The target was an addiction module antidote protein of the HigA family, from Leptolyngbyaceae.

Target sequence: MTETRFNHLPLCDRPMPAAEVIKDMYMEDMSGAQLATAIDVSASTVSRMLNGKSALTPELAIKICAHIGGSPAVLMRIETEYRLAIAQLETDTSKIKPRELVTA

Starting nanobody, numbered sequentially along the chain: QVQLVESGGGLVQPGGRLRLSCAASGFTSPILFMQWYRQSPGTERELVAAILMSDGFTDYGDSVKGRFTISRDNAKTTVYLEMNSLKPEDTATYYCSAFARRRTYWGRGTQVTVSS

Structure prediction before any mutation:
């Protein structure tokens, strides 16, 4: 729901999940339940994505955009950037050594 | 205040070319992506092209793929739509949109008419 993990960044630099873009650009007069019906996907699947409980999948992005317009490729790019940003905050690599380069 | 101003529309013969521009001003935060949509009378609005402002990643509607190119300027405040090999079915009002700060902004539209 409300993401706080990027509060150290200025508002304009905070990554955004594709679910928020979908809500703001494509669903002005449509509920998640109406969307689920229109694209023949369970209401639970759509609800979990829109509420941040699951990631946007490529199949779901394609189905959503087929109904409400927009670019599934751009949505997936946004989602990937968001998920990587989250993972970078949560993944400790300090004990992982870079592979040694092959010397001549 | 936020504005999106489209320009470059007009009347052109089939097979011709046009370049549309959309100038964004008044934004206080970075634009995440910009898009071109079009709509003909009696039809639903359709996506023509999209560009992610951070890295220039682009996508196109199937009906224009290979003929239209979206691009942006270095300041990331203007996008262009280069339209080649225009067909009568490309006749429409073309709208620019920008997404920033969890909000979508729309321009007023510019008319493109392709007629023999």
């Amino acid at each position: 729901m409300t993401e706080t993990r990027f509060n150290h960044l200025p508002l304009c630099d905070r990554p955004m999940p594709a679910a928020e873009v979908i809500k703001d650009m494509y669903m002005e007069d449509m509920s998640g339940a109406q969307l689920a019906t229109a694209i023949d996907v369970s209401a639970s699947t759509v609800s979990r994505m829109l509420n941040g409980k699951s990631a946007l999948t490529p199949e779901l992005a394609i189905k959503i955009c087929a109904h409400i317009g927009g670019s599934p490729a751009v949505l997936m790019r946004i989602e990937t950037e968001y998920r990587l940003a989250i993972a970078q905050l949560e993944t400790d690599t300090s004990k992982i050594k870079p592979r040694e380069l092959v010397t001549a | 205040q936020v504005q999106l101003v489209e320009s470059g529309g007009g009347l052109v013969q089939p097979g011709g070319r046009l370049r549309l521009s959309c100038a964004a001003s008044g934004f206080t935060s970075p634009i995440l992506f910009m898009q071109w949509y079009r709509q003909s009378p009696g039809t639903e609005r359709e996506l023509v092209a999209a560009i992610l402002m951070s890295d220039g990643f682009t996508d196109y509607g199937d009906s224009v793929k290979g003929r239209f190119t979206i691009s942006r300027d270095n300041a990331k405040t203007t996008v262009y739509l280069e339209m080649n090999s225009l067909k009568p079915e490309d006749t429409a009002t073309y709208y620019c949109s920008a997404f920033a700060r969890r909000r979508t902004y729309w321009g007023r539209g510019t008319q493109v008419t392709v007629s023999s």

All structures and binding effects described here were predicted by computation and should not be taken as experimental findings.

The first design made the mutation D59Y in CDR2 of the binder, where D59 had hydrogen-bonded to target S71 and rested against S71 and A73. Grafting it onto the starting template loosened the predicted grip on the target. Y59 still lay against both residues but made no hydrogen bond, suggesting that bulk could not replace a short polar link.

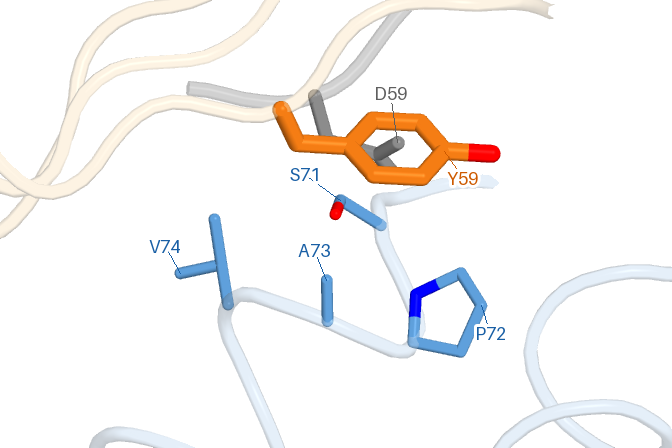
D59Y beside target S71, P72, A73 and V74, with the old side chain in gray, the new one in orange and target residues in blue. Each close-up shows one of several predicted models, with close polar atoms joined by dashes; the discussion ignores those that don't recur across predictions.

In CDR1, F33W replaced a ring that sat against target V21, M25, V74 and I78, all nonpolar helix residues. As a variant of the template, it was a weaker binder in the model. W33 touched the same residues, so the contacts did not explain the loss; perhaps the larger ring fitted less comfortably.

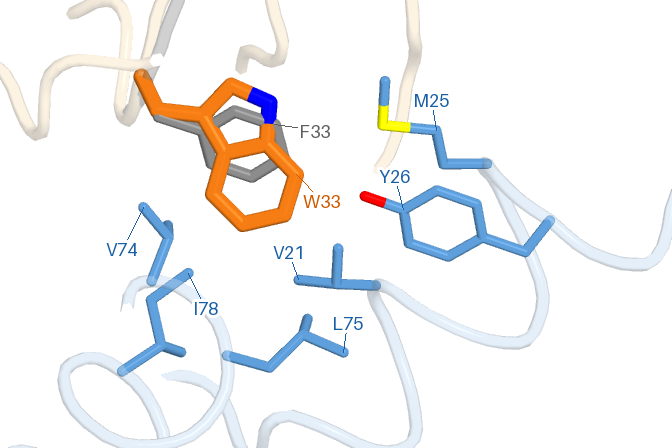
F33W among target V21, M25, Y26, V74, L75 and I78.

D55F changed a CDR2 aspartate that formed a salt bridge with target R77 while lying near the like-charged E81. With this mutation in place, the binder was predicted to bind more loosely. F55 leaned on E81, the bridge was gone, and binder D59 no longer packed against target S71. The attraction to R77 was probably worth more than relief from the repulsion.

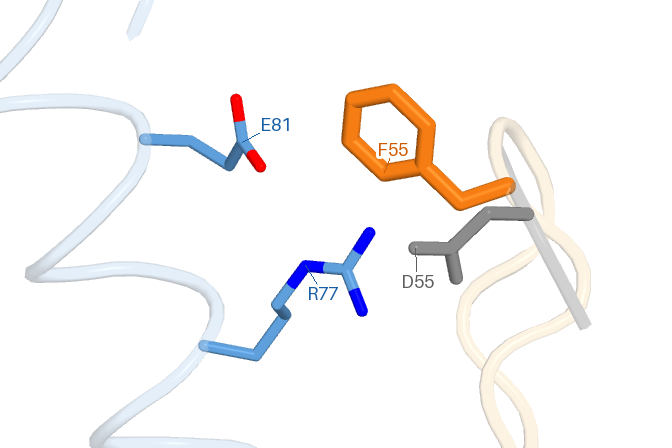
D55F with target R77 and E81.

R102Y, in CDR3, replaced the binder's salt-bridge partner for target E20. Predicted affinity held about level, and the template was kept. Y102 settled against target M16, binder Q35 reached target M25, and binder R101 hydrogen-bonded to the target backbone at L11 and R14. These gains may have offset the lost bridge.

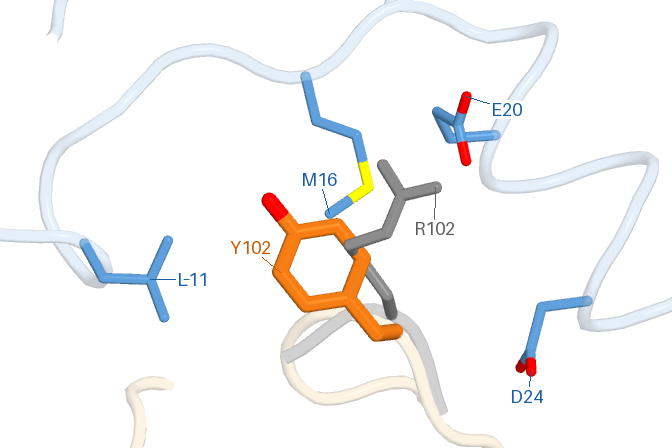
R102Y near target L11, M16, E20 and D24.

D59L returned to the aspartate that bonded to target S71 and touched A73. Grafting it onto the template greatly loosened the computed grip, and the model could no longer place the binder reliably. Leucine is close to aspartate in shape but cannot hydrogen-bond through its side chain, which again pointed to the polar link as the important feature.

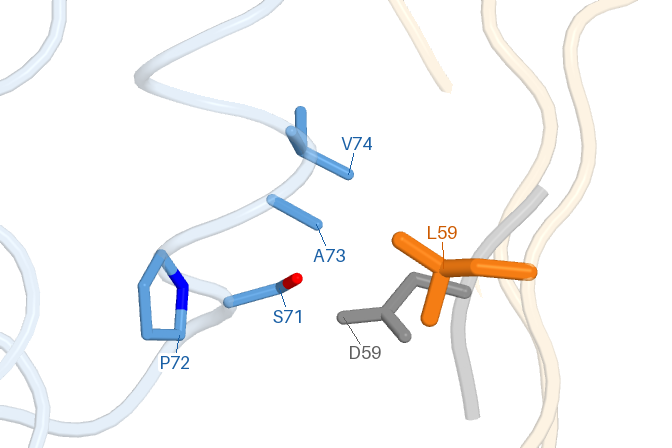
D59L with target S71, P72, A73 and V74.

The next design combined L52I, F57L and F99N. In CDR2, L52 had touched target R77 and I78, and F57 had covered A73, V74 and R77; in CDR3, F99 had lain against target M16, V21, D24 and M25. This variant was a weaker predicted binder than the template. I52 shifted to V74 and R77, while L57 only grazed A73 and R77, and N99 only grazed M16, V21 and D24. Reduced packing was a likely cause, though no single mutation could be blamed.

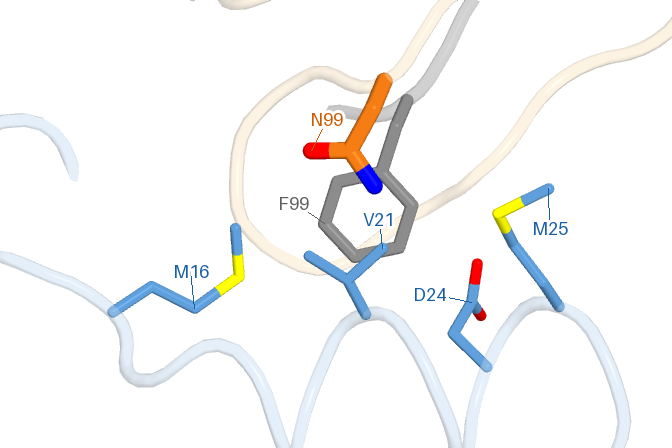
F99N, one of this design's mutations, with target M16, V21, D24 and M25.

F33Q put a polar amide in place of the ring that met target V21, M25, V74 and I78. Once it was introduced, the binder was predicted to bind far more loosely, and no dependable arrangement of the complex emerged. Taken with F33W, this suggested that the patch needed a nonpolar side chain of about phenylalanine's size.

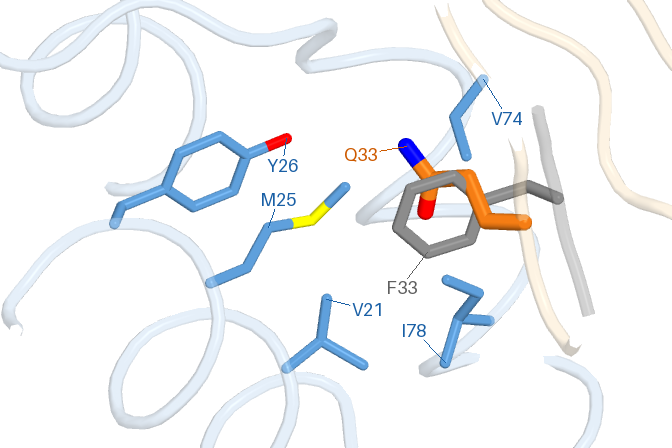
F33Q among target V21, M25, Y26, V74 and I78.

S29T altered a CDR1 serine with no lasting contact with the target. Computed affinity stayed about the same. T29 just brushed target C12, apparently too lightly to matter, and the mutation was not kept.

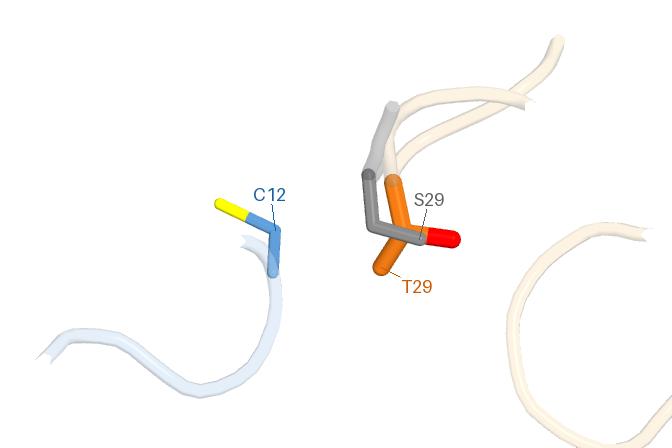
S29T near target C12.

F57E exchanged the ring lying across target A73, V74 and R77 for an acid. Grafting it onto the template weakened the modelled hold on the target. Although glutamate could in principle pair with R77, E57 made no persistent contact. The ring had probably served by covering the small nonpolar residues and the arginine's hydrocarbon stem.

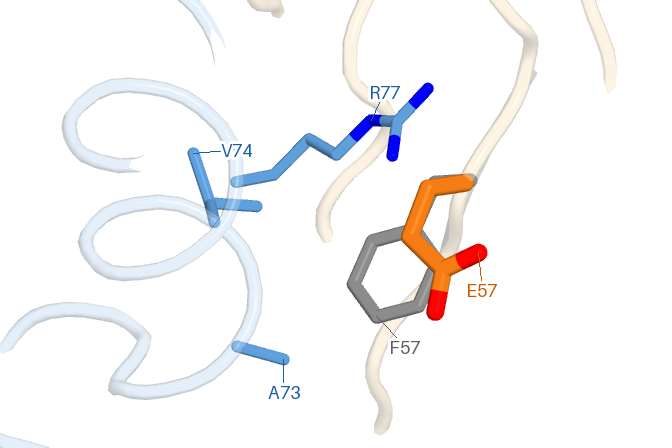
F57E with target A73, V74 and R77.

S29Q placed a longer side chain where the binder's serine had stayed clear of the target. The variant was predicted to be about as effective as the template, which remained unchanged. Q29 did pack against target C12, showing that an added contact need not bring a computed gain.

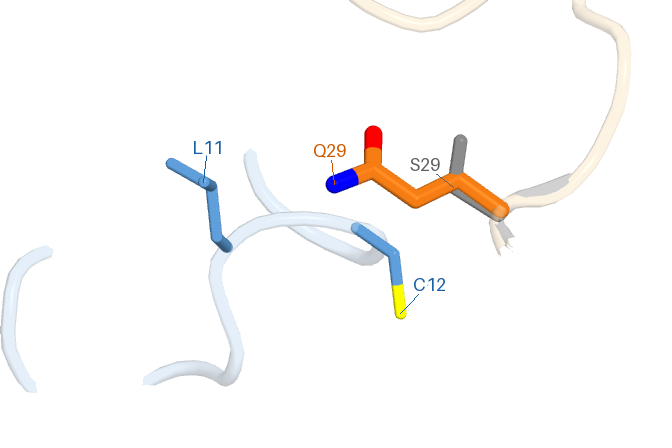
S29Q near target L11 and C12.

F57N swapped the ring on target A73, V74 and R77 for a small, neutral amide. With it, the binder bound more loosely in the model. Like E57, N57 lost steady touch with the target, so the shared problem seemed to be the missing ring rather than charge.

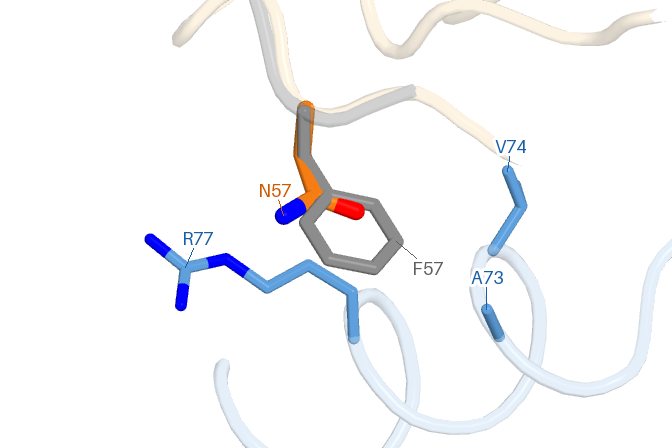
F57N with target A73, V74 and R77.

F99E put an acid in place of the ring against target M16, V21, D24 and M25. Predicted affinity was roughly maintained, and the template stood. E99 still touched M25 but sat near the like-charged D24. Binder R101 picked up target M16, and binder R102 traded its bridge to target E20 for a backbone hydrogen bond to D24. These adjustments in CDR3 may have compensated for the ring.

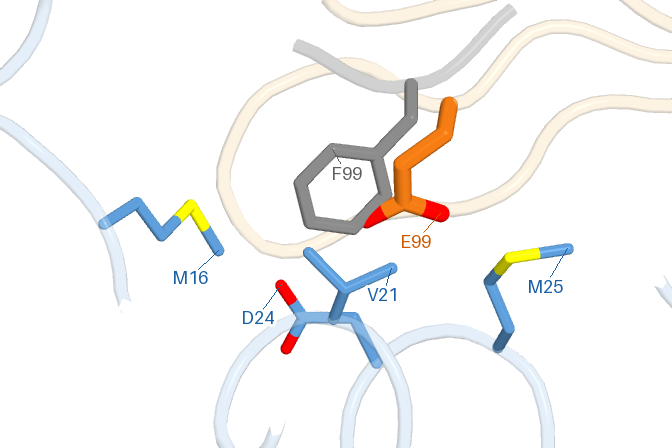
F99E with target M16, V21, D24 and M25.

S54R lengthened a CDR2 residue that had only skimmed target E81. Grafting it onto the template improved the predicted grip, and this design became the new template. R54 formed a salt bridge with E81, plausibly helping by placing a positive charge near both that glutamate and the binder's own D55. Binder P30 also gained contact with target L11, while binder R102 lost its bridge to target E20.

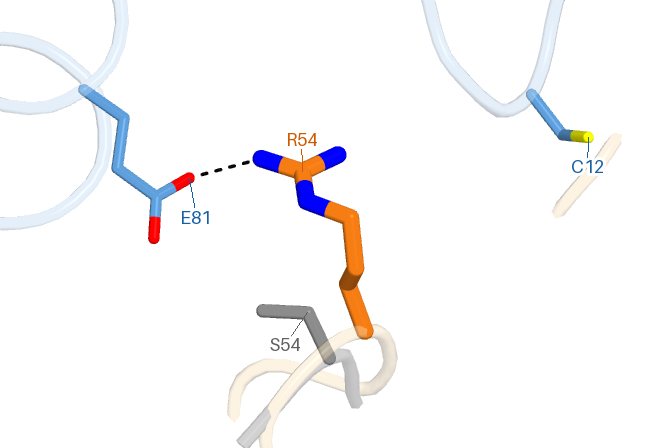
S54R with target C12 and E81.

F99Y added a hydroxyl to the ring, which in this template rested on target V21, D24 and M25. The variant was a stronger predicted binder and took over as the template, carrying S54R with it. Y99 kept those contacts, reached M16 and hydrogen-bonded to D24, as did the backbone of binder R102. Tyrosine seemed to suit this mixed surface by covering its nonpolar part while also engaging the acid.

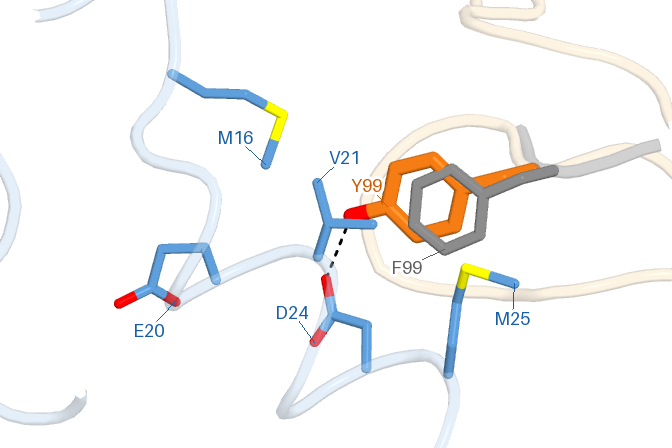
F99Y with target M16, E20, V21, D24 and M25.

P30E, D59T and Y99K were then made together. P30, in CDR1, had touched target L11 and C12; D59 had bonded to target S71; and Y99 had spanned target M16, V21, D24 and M25. With all three in place, the binder was predicted to bind much more loosely. E30 hydrogen-bonded to the backbone of target D13 but lay near its negative charge, and T59 only brushed S71 and V74. K99 kept M16 and V21 and formed a salt bridge with D24, to which binder T104 also hydrogen-bonded. Elsewhere, binder Y37 lost its bond to the target's G70 backbone, and binder F57 and R101 left target V74 and L11, respectively. Losing the S71 bond fitted the earlier results at position 59, but its share of the damage could not be separated.

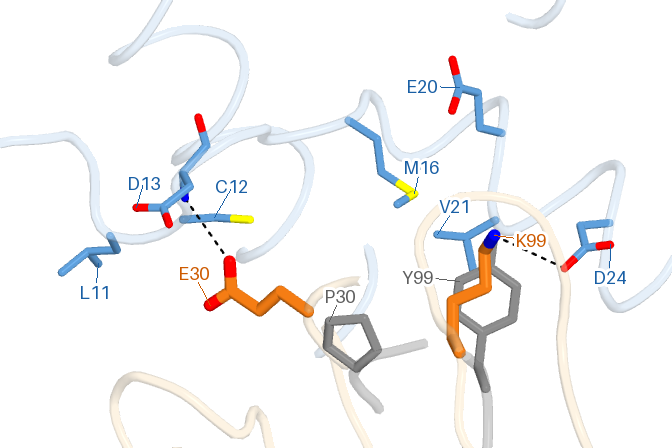
Y99K and P30E with target L11, C12, D13, M16, E20, V21 and D24.

A100Y enlarged a CDR3 residue that had no stable contact with the target. Computed affinity changed little, so the template was retained. Y100 did not engage the target either. Binder R102 regained its bridge to target E20 and packed against M16 and D24, but lost its backbone bond to D24, while binder P30 and R101 let go of target L11. The gains and losses appeared to cancel.

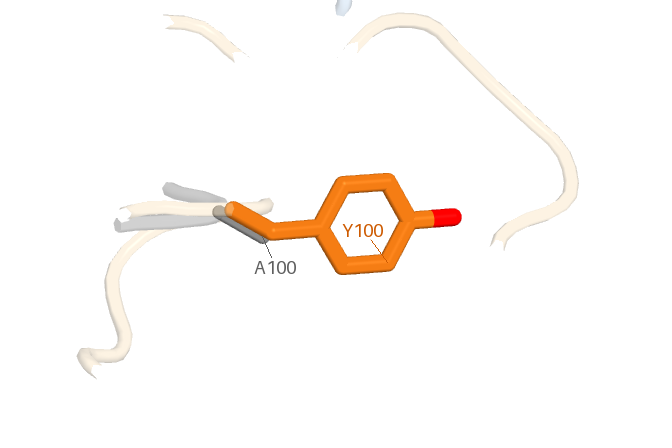
A100Y, with no target residue close enough to be drawn.

Another design joined T58A in CDR2 with R102S and T104M in CDR3. T58 had not engaged the target, R102 had bonded to target D24 through its backbone, and T104 had lightly touched target M25. Grafting the set onto the template tightened the modelled grip, and all three were carried forward. A58 stayed out of contact, and S102 preserved the backbone bond, which needs no particular side chain. M104 packed against M25, while binder F33 lost touch with it. The methionine pairing may have helped, but none of these mutations was tested alone.

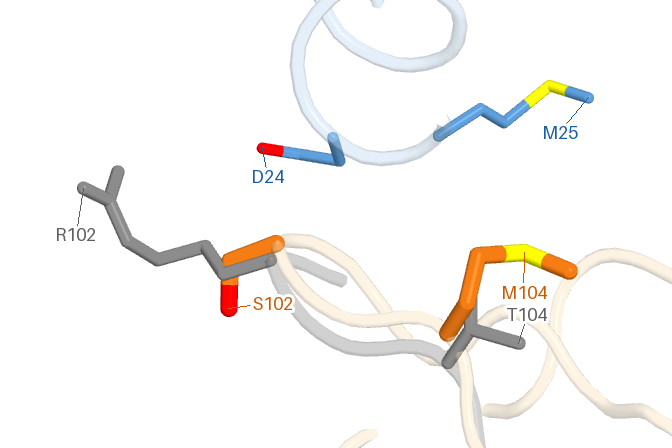
T104M and R102S with target D24 and M25.

That design was the best overall. It carried S54R, T58A, F99Y, R102S and T104M, and was predicted, with a confidently modelled interface, to bind far better than the starting nanobody.

Final sequence: QVQLVESGGGLVQPGGRLRLSCAASGFTSPILFMQWYRQSPGTERELVAAILMRDGFADYGDSVKGRFTISRDNAKTTVYLEMNSLKPEDTATYYCSAYARSRMYWGRGTQVTVSS

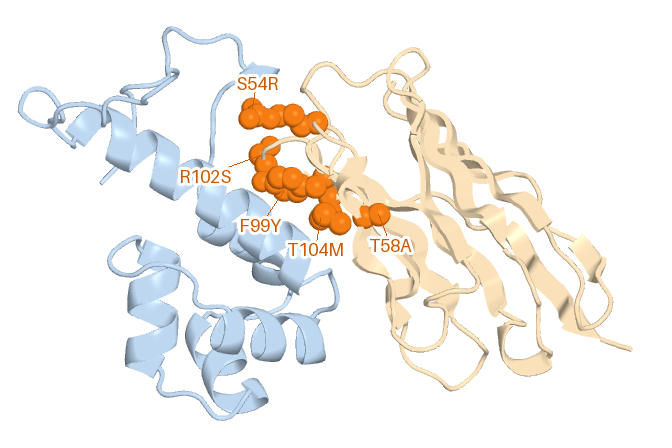
The whole final complex, with the target in pale blue, the binder in pale orange and side chains that differ from the start as orange spheres.

Against this target, the predictions favored a nonpolar core ringed by well-placed polar groups. The core called for phenylalanine at binder position 33, against target V21, V74 and I78, and at 57, across target A73, V74 and R77. Around it, they favored aspartate at 59 to hydrogen-bond with target S71, aspartate at 55 to pair with target R77, and tyrosine at 99 to cover target M16 and V21 while bonding to D24. Arginine at 54 helped, although its bridge to target E81 was not among the final design's contacts. Methionine at 104, against target M25, was supported only as part of a combination.

The changes to avoid, by these predictions, were a larger or polar residue at 33, a polar replacement for the ring at 57, and hydrophobic replacements for the aspartates at 55 and 59. The substitutions tried at 29 and 100 offered little, and the salt bridge from binder position 102 to target E20 appeared dispensable.